The target was an anti-sigma factor antagonist from Bacillota.

Target sequence: MEVEFISDKDSIRVVLSGEIDEYGAKMVRADIDDVIENTRDLRSMIFDMKNVTFIDSTGLGFVLGRYKKLRNRHAELLLANVPRQVDKVFCASGVYRFVPIVE

Starting minibinder sequence: QSEREVERAVAFIDAFADELLEDFDENGEQARELREIVEEMKPEIRENGPGQLRLFFEFVLELLRQN

Computed backbone of the complex, before any changes:
Amino acid sequence: MEVEFISDKDSIRVVLSGEIDEYGAKMVRADIDDVIENTRDLRSMIFDMKNVTFIDSTGLGFVLGRYKKLRNRHAELLLANVPRQVDKVFCASGVYRFVPIVE
Amino acid sequence: QSEREVERAVAFIDAFADELLEDFDENGEQARELREIVEEMKPEIRENGPGQLRLFFEFVLELLRQN
């Protein structure tokens, strides 16, 4: 799993590539959390999932953990370019009620 | 088939909660609340089926919205 960060004013786009599972989450967790903790005046973080190929239950826990961290800092998590398999997981769990999708 | 689906839903909750708990204070109130949701919803899924997973996530997401 790989991650790229793109800053735009008070938002940061996180381009995720690969599988969001136990191993993938461990590979990118520190980098994402450092950005959340060390970016002043962050209002939103966008998970761009165009290149995500798979998400499982551990991956969902990871995503919602980032939602919690951002909310504690009064920022929001947004989702972009959600592929079909990931969309099915997010729909089934009701994530979209709390974490909006943007195109 | 139904039994397999129930076991998959229970395993899903366990793996999801284990990862999510990494972001909680282990001895904090929110961690305790999440564990209670997990322990209450596993029997609910076993008794009333994997469709109850939706209710589990409603409880979890509401917990996460609270500071």

All structures and binding effects described here were inferred by computation, not measured.

The first trial combined Glu19→Arg, Glu22→Gln and Arg65→Lys in the binder, and predicted binding was far lower than for the starting design. In the binder's first helix, Glu19 had formed a salt bridge with target Arg29 and rested against Thr58, Gly61 and Phe62. Arginine kept that packing but brought a positive charge close to target Arg29 and Arg66. Binder Gln22 gained a hydrogen bond to Arg29, while Lys65 kept a backbone hydrogen bond to target Arg71. The charge reversal at position 19 was the likeliest cause, though it was not tested alone. The starting design remained the running best.

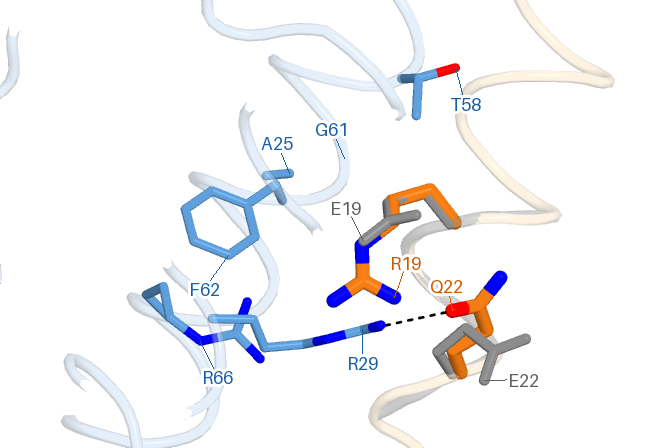
Glu19→Arg and Glu22→Gln near target Arg29, Phe62 and Arg66, with old side chains in gray, new ones in orange and target residues in blue. The close-ups each come from a single predicted structure, whose polar contacts are dashed; the text goes by what most predictions agree on, which may be fewer bonds.

The Glu22→Lys variant's affinity was estimated to be higher than that of the running best. Glutamate at this first-helix position had only grazed target Arg29, whereas lysine lay against it, and binder Asp23 gained a backbone hydrogen bond to target Lys68. Lysine and arginine are both positive, so any benefit presumably came from packing by the long side chain or from the new bond next door. The mutation was carried forward.

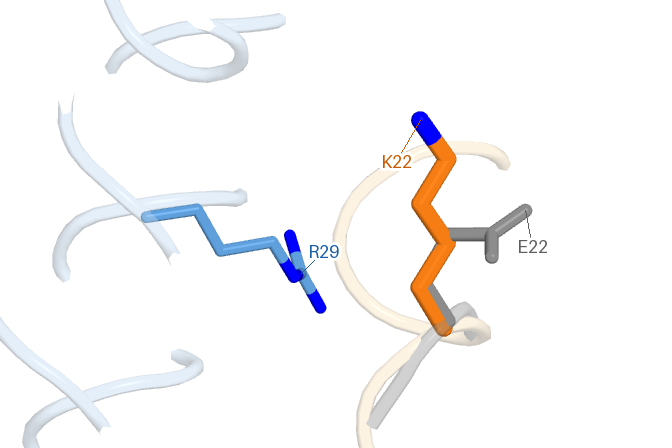
Glu22→Lys beside target Arg29.

With Leu20→Phe in its first helix, the binder was predicted to bind worse. Leucine had contacted target Leu64, and the ring reached Gly65 and Lys68 as well. In the third helix, however, binder Leu61 and Leu64 both lost contact with the target's Leu64. The backbone hydrogen bond to target Arg71 passed from binder Arg65 to binder Leu64, which also met target Phe98. The extra bulk seemed to disturb how the third helix sat, and leucine was retained.

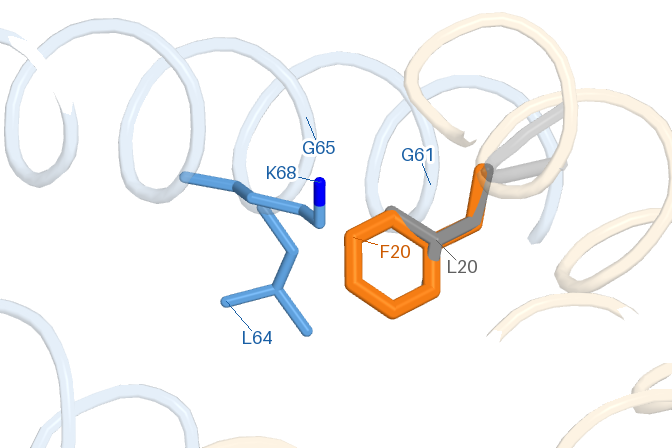
Leu20→Phe with target Gly61, Leu64, Gly65 and Lys68.

In the next trial, Ala15→Asn kept modelled binding about steady. Alanine sat on the first helix at the rim of the interface, just brushing target Ser57 and Thr58, and asparagine did the same. Its amide could in principle pair with those hydroxyl groups, but no such hydrogen bond appeared. The mutation was not kept.

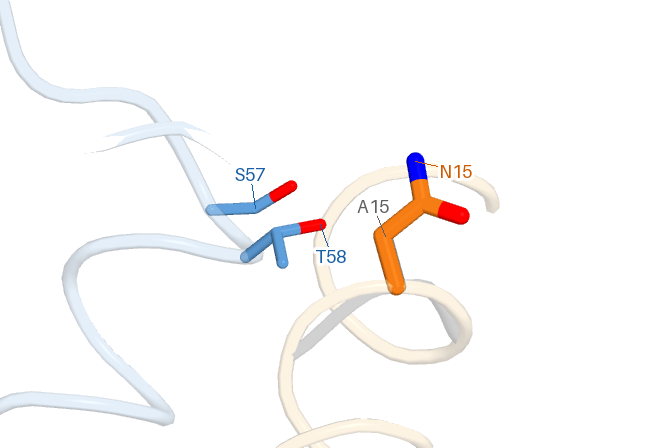
Ala15→Asn near target Ser57 and Thr58.

Combining Glu3→Pro, Ala15→Asn and Pro50→Ala left predicted affinity essentially unchanged. Binder positions 3 and 50, in the first and third helices, had no lasting contact with the target before or after, and Asn15 again only skimmed target Ser57 and Thr58. Binder Leu61 lost a contact with target Gly94 at no evident cost. The running best stayed as it was.

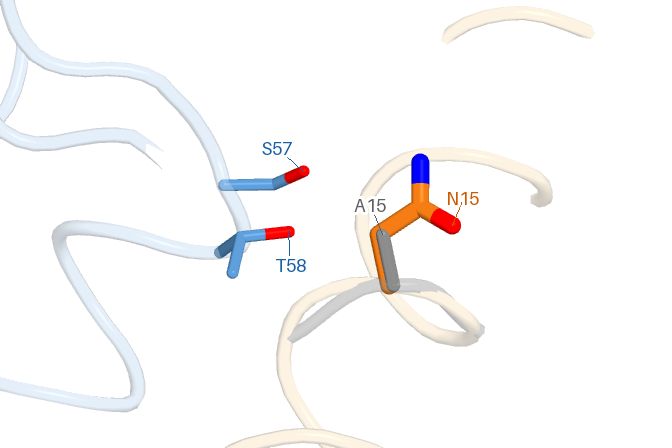
Ala15→Asn in the triple variant, with target Ser57 and Thr58.

For Arg65→Ala, near the end of the third helix, computed binding was steady. Alanine preserved both the backbone hydrogen bond to target Arg71 and the packing against target Phe98. A main-chain bond needs no particular side chain, which may explain why the long, charged arginine was dispensable. The variant was not adopted.

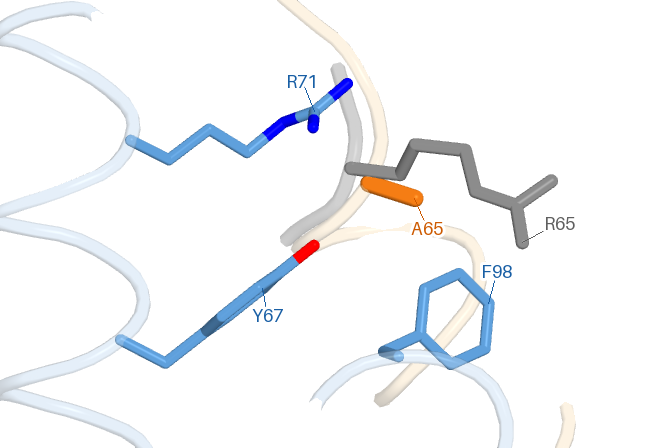
Arg65→Ala with target Tyr67, Arg71 and Phe98.

The Val10→Ile variant's affinity was estimated to be close to that of the running best. Neither residue at this first-helix position made a consistent contact with the target, so the added carbon apparently had nothing to offer the interface. Valine stayed.

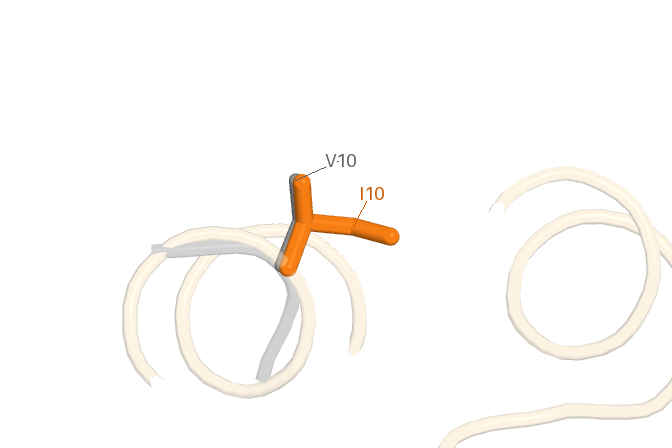
Val10→Ile, with no target residue near enough to be drawn.

With Phe12→Trp, Glu19→Leu and Arg65→Lys in place, the binder was expected to bind far worse. It could not be placed reliably on the target, so its new contacts were unknown. Binder Phe12, in the first helix, had lain against target Ser57 and Leu60, where tryptophan might have been too large. Leucine at position 19 could not replace the salt bridge to target Arg29. The effects could not be separated, and all three mutations were dropped.

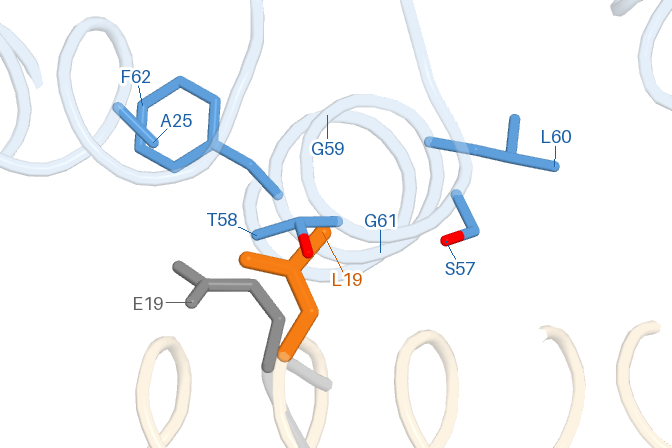
Glu19→Leu, with the variant overlaid on the earlier design's pose, near target Thr58, Gly61 and Phe62.

On its own, Glu19→His lowered predicted binding sharply. Histidine still touched target Thr58 and Phe62 but lost the salt bridge to Arg29 and the contact with Gly61. Binder Asp23 also lost its backbone hydrogen bond to target Lys68. This single mutation suggested that a mostly neutral ring was a poor substitute for a flexible, negative side chain beside the target's arginine. Glutamate was retained.

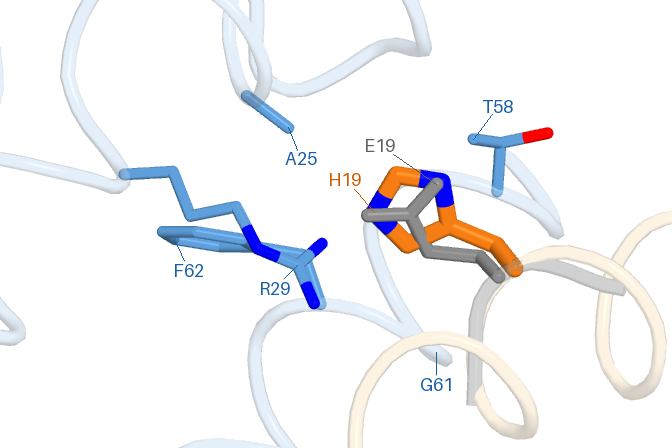
Glu19→His with target Arg29, Thr58, Gly61 and Phe62.

Together, Glu19→Arg, Lys22→Leu and Asp23→Ala greatly reduced computed affinity, and no dependable bound arrangement emerged. In the running best, all three first-helix residues contacted target Arg29, with Glu19 forming a salt bridge to it and Asp23 bridging to both Arg29 and Arg66. Removing both acids and adding a positive charge probably spoiled the match to this basic patch, although each mutation's share was unknown. None was kept.

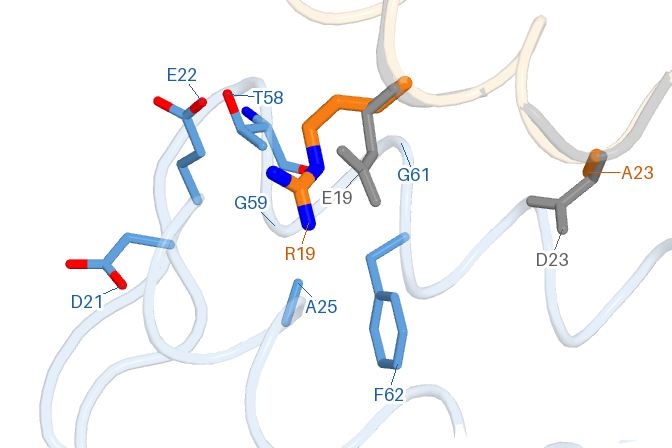
Asp23→Ala and Glu19→Arg, with the variant overlaid on the earlier design's pose, near target Ala25, Thr58 and Phe62.

For Phe57→His, in the third helix, predicted binding was far lower. Phenylalanine had packed against target Leu60 and Ser93, while histidine reached only Ser93. A new backbone hydrogen bond from binder Leu64 to target Arg71 did not make up the difference. A polar ring is costly to pull out of water, and it plausibly suited the greasy surroundings of Leu60 poorly. Phenylalanine stayed.

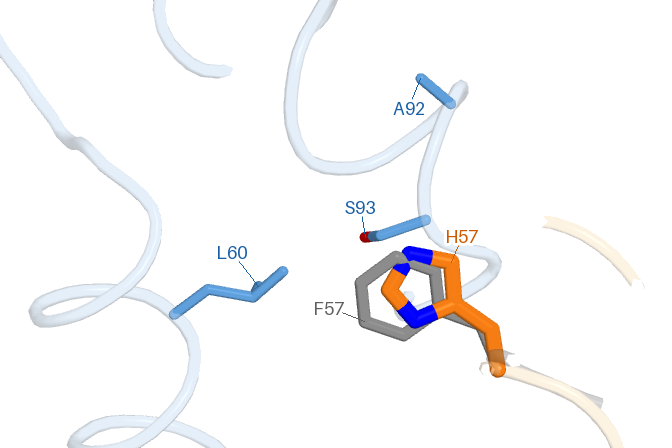
Phe57→His with target Leu60, Ala92 and Ser93.

The variant carrying Phe16→Val, Lys22→Asn and Phe24→Tyr had an estimated affinity far below that of the running best. From the first helix, binder Phe16 had spanned target Ser57, Leu60, Gly61 and Leu64, but the smaller valine reached only Ser57. Binder Asn22 scarcely met target Arg29, and in the following loop Tyr24 lost phenylalanine's contact with target Lys68. Binder Asp23 also let go of target Arg29, Gly65 and Lys68. Elsewhere, binder Ala15 settled against target Ser57, and binder Arg65 came near the like charge of target Arg71. Losing the broad Phe16 contact probably mattered, but no mutation was isolated, and the set was discarded.

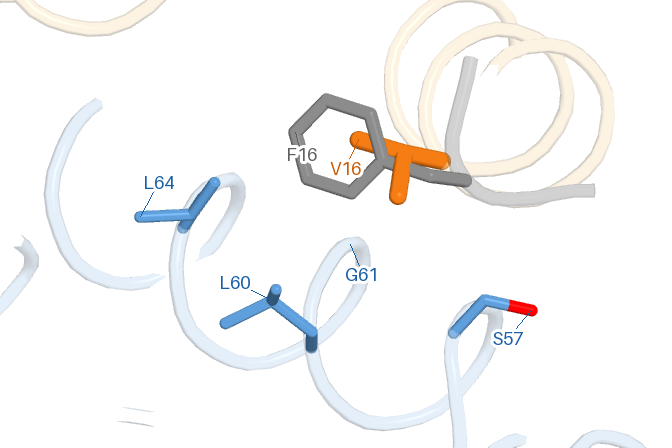
Phe16→Val with target Ser57, Leu60, Gly61 and Leu64.

With Lys22→Arg in place, the binder was modelled as binding worse. Where lysine had packed against target Arg29, arginine merely placed a like charge nearby, and binder Asp23 lost its salt bridge to Arg29. Because the charge at position 22 was unchanged, the shape and placement of the broader guanidinium group were the more likely problem. Lysine was retained.

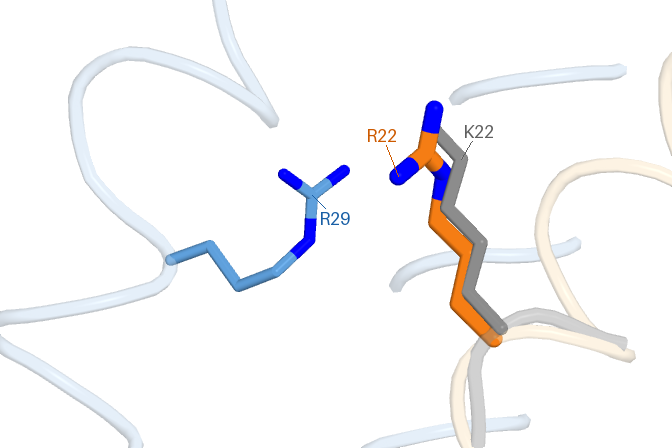
Lys22→Arg beside target Arg29.

Next, Leu34→Phe, Pro50→Ala and Arg65→Ala together raised predicted binding. Binder positions 34 and 50, in the second and third helices, made no persistent target contact in either form. Ala65 kept the backbone hydrogen bond to target Arg71 and the contact with Phe98, so the contacts did not explain the gain. An effect on the binder's own fold was possible. Arg65→Ala had been neutral alone and Pro50→Ala had been part of a neutral set, but Leu34→Phe had not been tested separately. All three entered the running best.

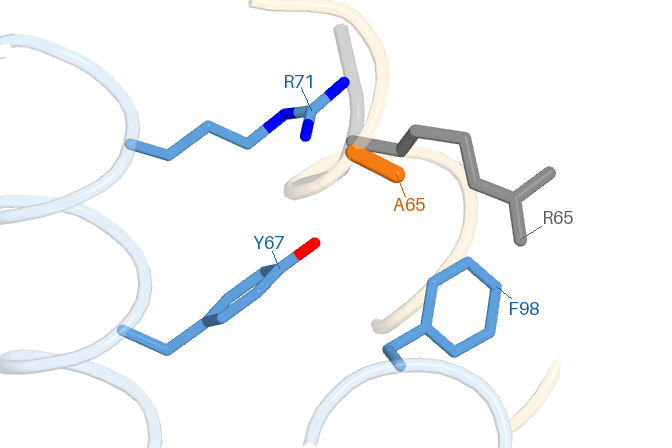
Arg65→Ala in the triple variant, with target Tyr67, Arg71 and Phe98.

Introducing Glu26→Pro, Gly28→Ser and Glu29→Pro left computed affinity about where it was. These binder positions lay in the loop after the first helix and at the start of the second, and none engaged the target steadily before or after. Prolines can stiffen such a turn, but no benefit was evident, and the mutations were not kept.

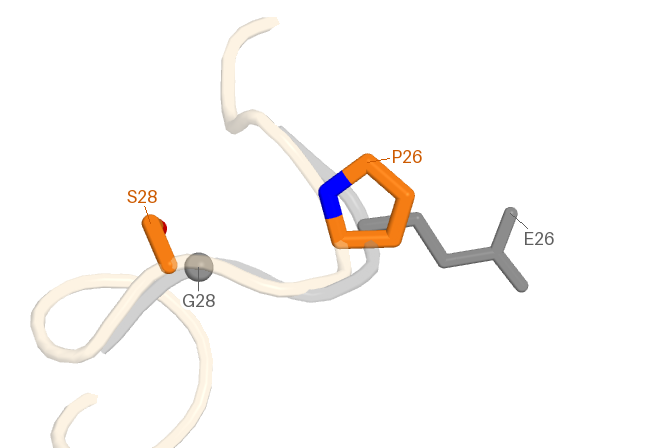
Glu26→Pro and Gly28→Ser, with no target residue close enough to be shown.

For Ala11→Lys, Ala15→Asn and Phe57→Leu, predicted binding was roughly level with the running best. Binder position 11 stayed clear of the interface, and position 15 stayed at its rim. Leu57 kept target Ser93 but lost Leu60, as histidine had. Meanwhile, binder Arg54 gained a hydrogen bond to the backbone of target Ala92 and a contact with Ser93, and binder Glu62 met target Phe98. Nonpolar character at position 57 may therefore have mattered more than the Leu60 contact itself, or the new contacts may have compensated. The running best was unchanged.

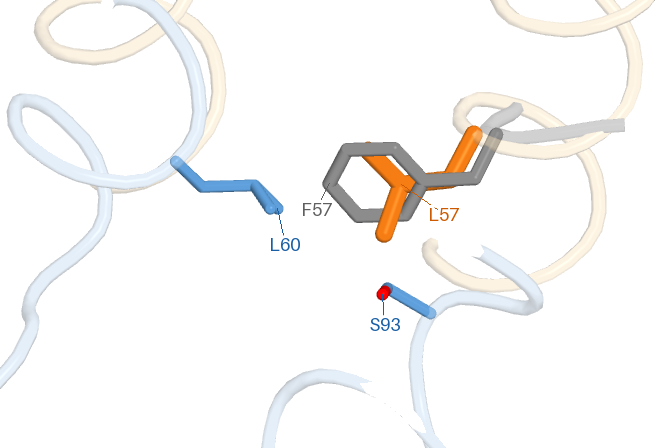
Phe57→Leu with target Leu60 and Ser93.

The Leu64→Gln variant's affinity was estimated to be far lower than that of the running best. This leucine in the binder's third helix had nestled against the target's Leu64, Tyr67 and Lys68. With glutamine, the complex could not be modelled with confidence. The two side chains are similar in size, so placing a polar amide on a largely nonpolar surface was the probable cause. Leucine stayed.

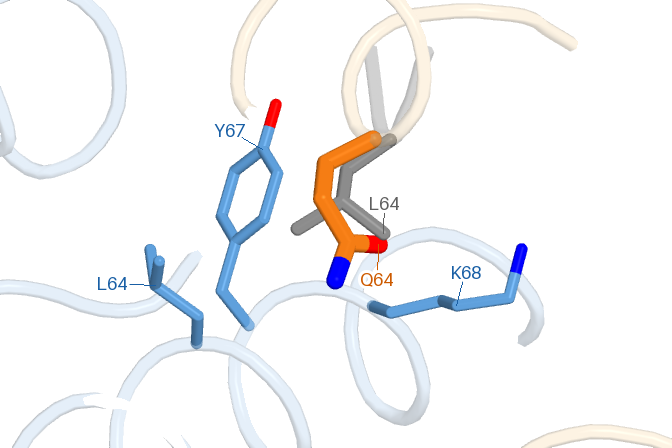
Binder Leu64→Gln with target Leu64, Tyr67 and Lys68.

With Glu62→Val in its third helix, the binder was expected to bind about the same. Glutamate had formed a salt bridge with target Arg97, while valine made only glancing contact with target Phe98. That bridge apparently added little, as is common for ion pairs exposed to water. The mutation was not adopted.

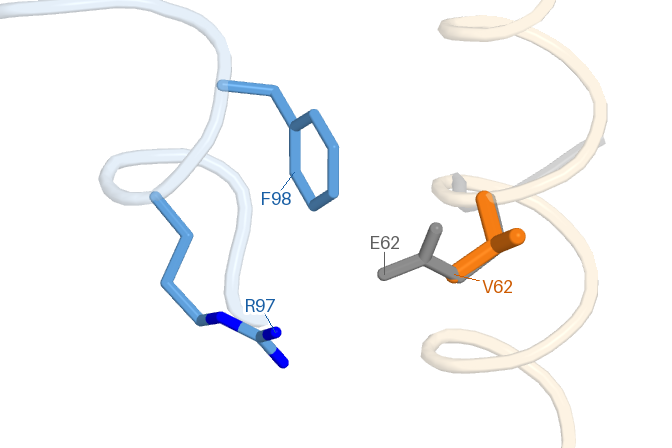
Glu62→Val with target Arg97 and Phe98.

The best design overall carried Glu22→Lys, Leu34→Phe, Pro50→Ala and Arg65→Ala. It was predicted to bind far better than the starting design, and its interface was modelled with confidence.

Final sequence: QSEREVERAVAFIDAFADELLKDFDENGEQAREFREIVEEMKPEIRENGAGQLRLFFEFVLELLAQN

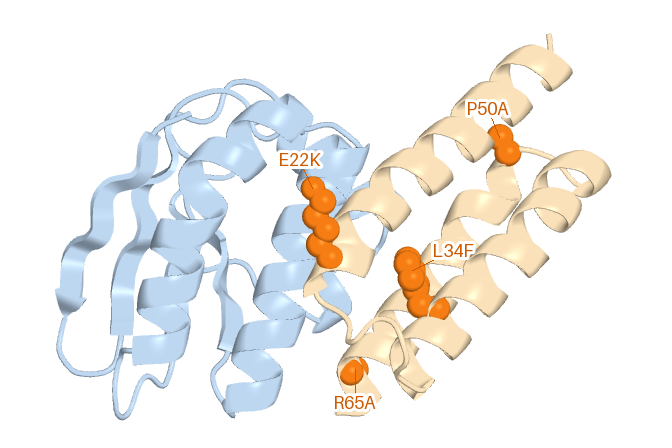
The final complex, with the target in pale blue, the binder in pale orange and side chains that differ from the start as orange spheres.

Overall, the predictions favored a binder that laid a nonpolar face across the target helix bearing Leu60, Gly61 and Leu64. Binder Phe12, Phe16 and Leu20 supplied that face from the first helix, with Phe24 resting on target Lys68. Binder Phe57, Leu61 and Leu64 completed it from the third helix and extended it to target Tyr67, Ser93 and Phe98. Alongside, the predictions favored acids at binder positions 19 and 23, facing the target's Arg29 and Arg66 patch, with the clearest evidence for Glu19. Lysine was preferred over glutamate or arginine at binder position 22, and alanine sufficed at 65. Binder Phe34 and Ala50 were favored only as part of a set with Ala65.

The changes to avoid, by the same predictions, were polar side chains at binder positions 57 and 64, an aromatic ring at 20, loss of the acid at 19 and, less certainly, a small residue at 16. The substitutions tried at binder positions 15 and 62, and most of those away from the interface, made little predicted difference.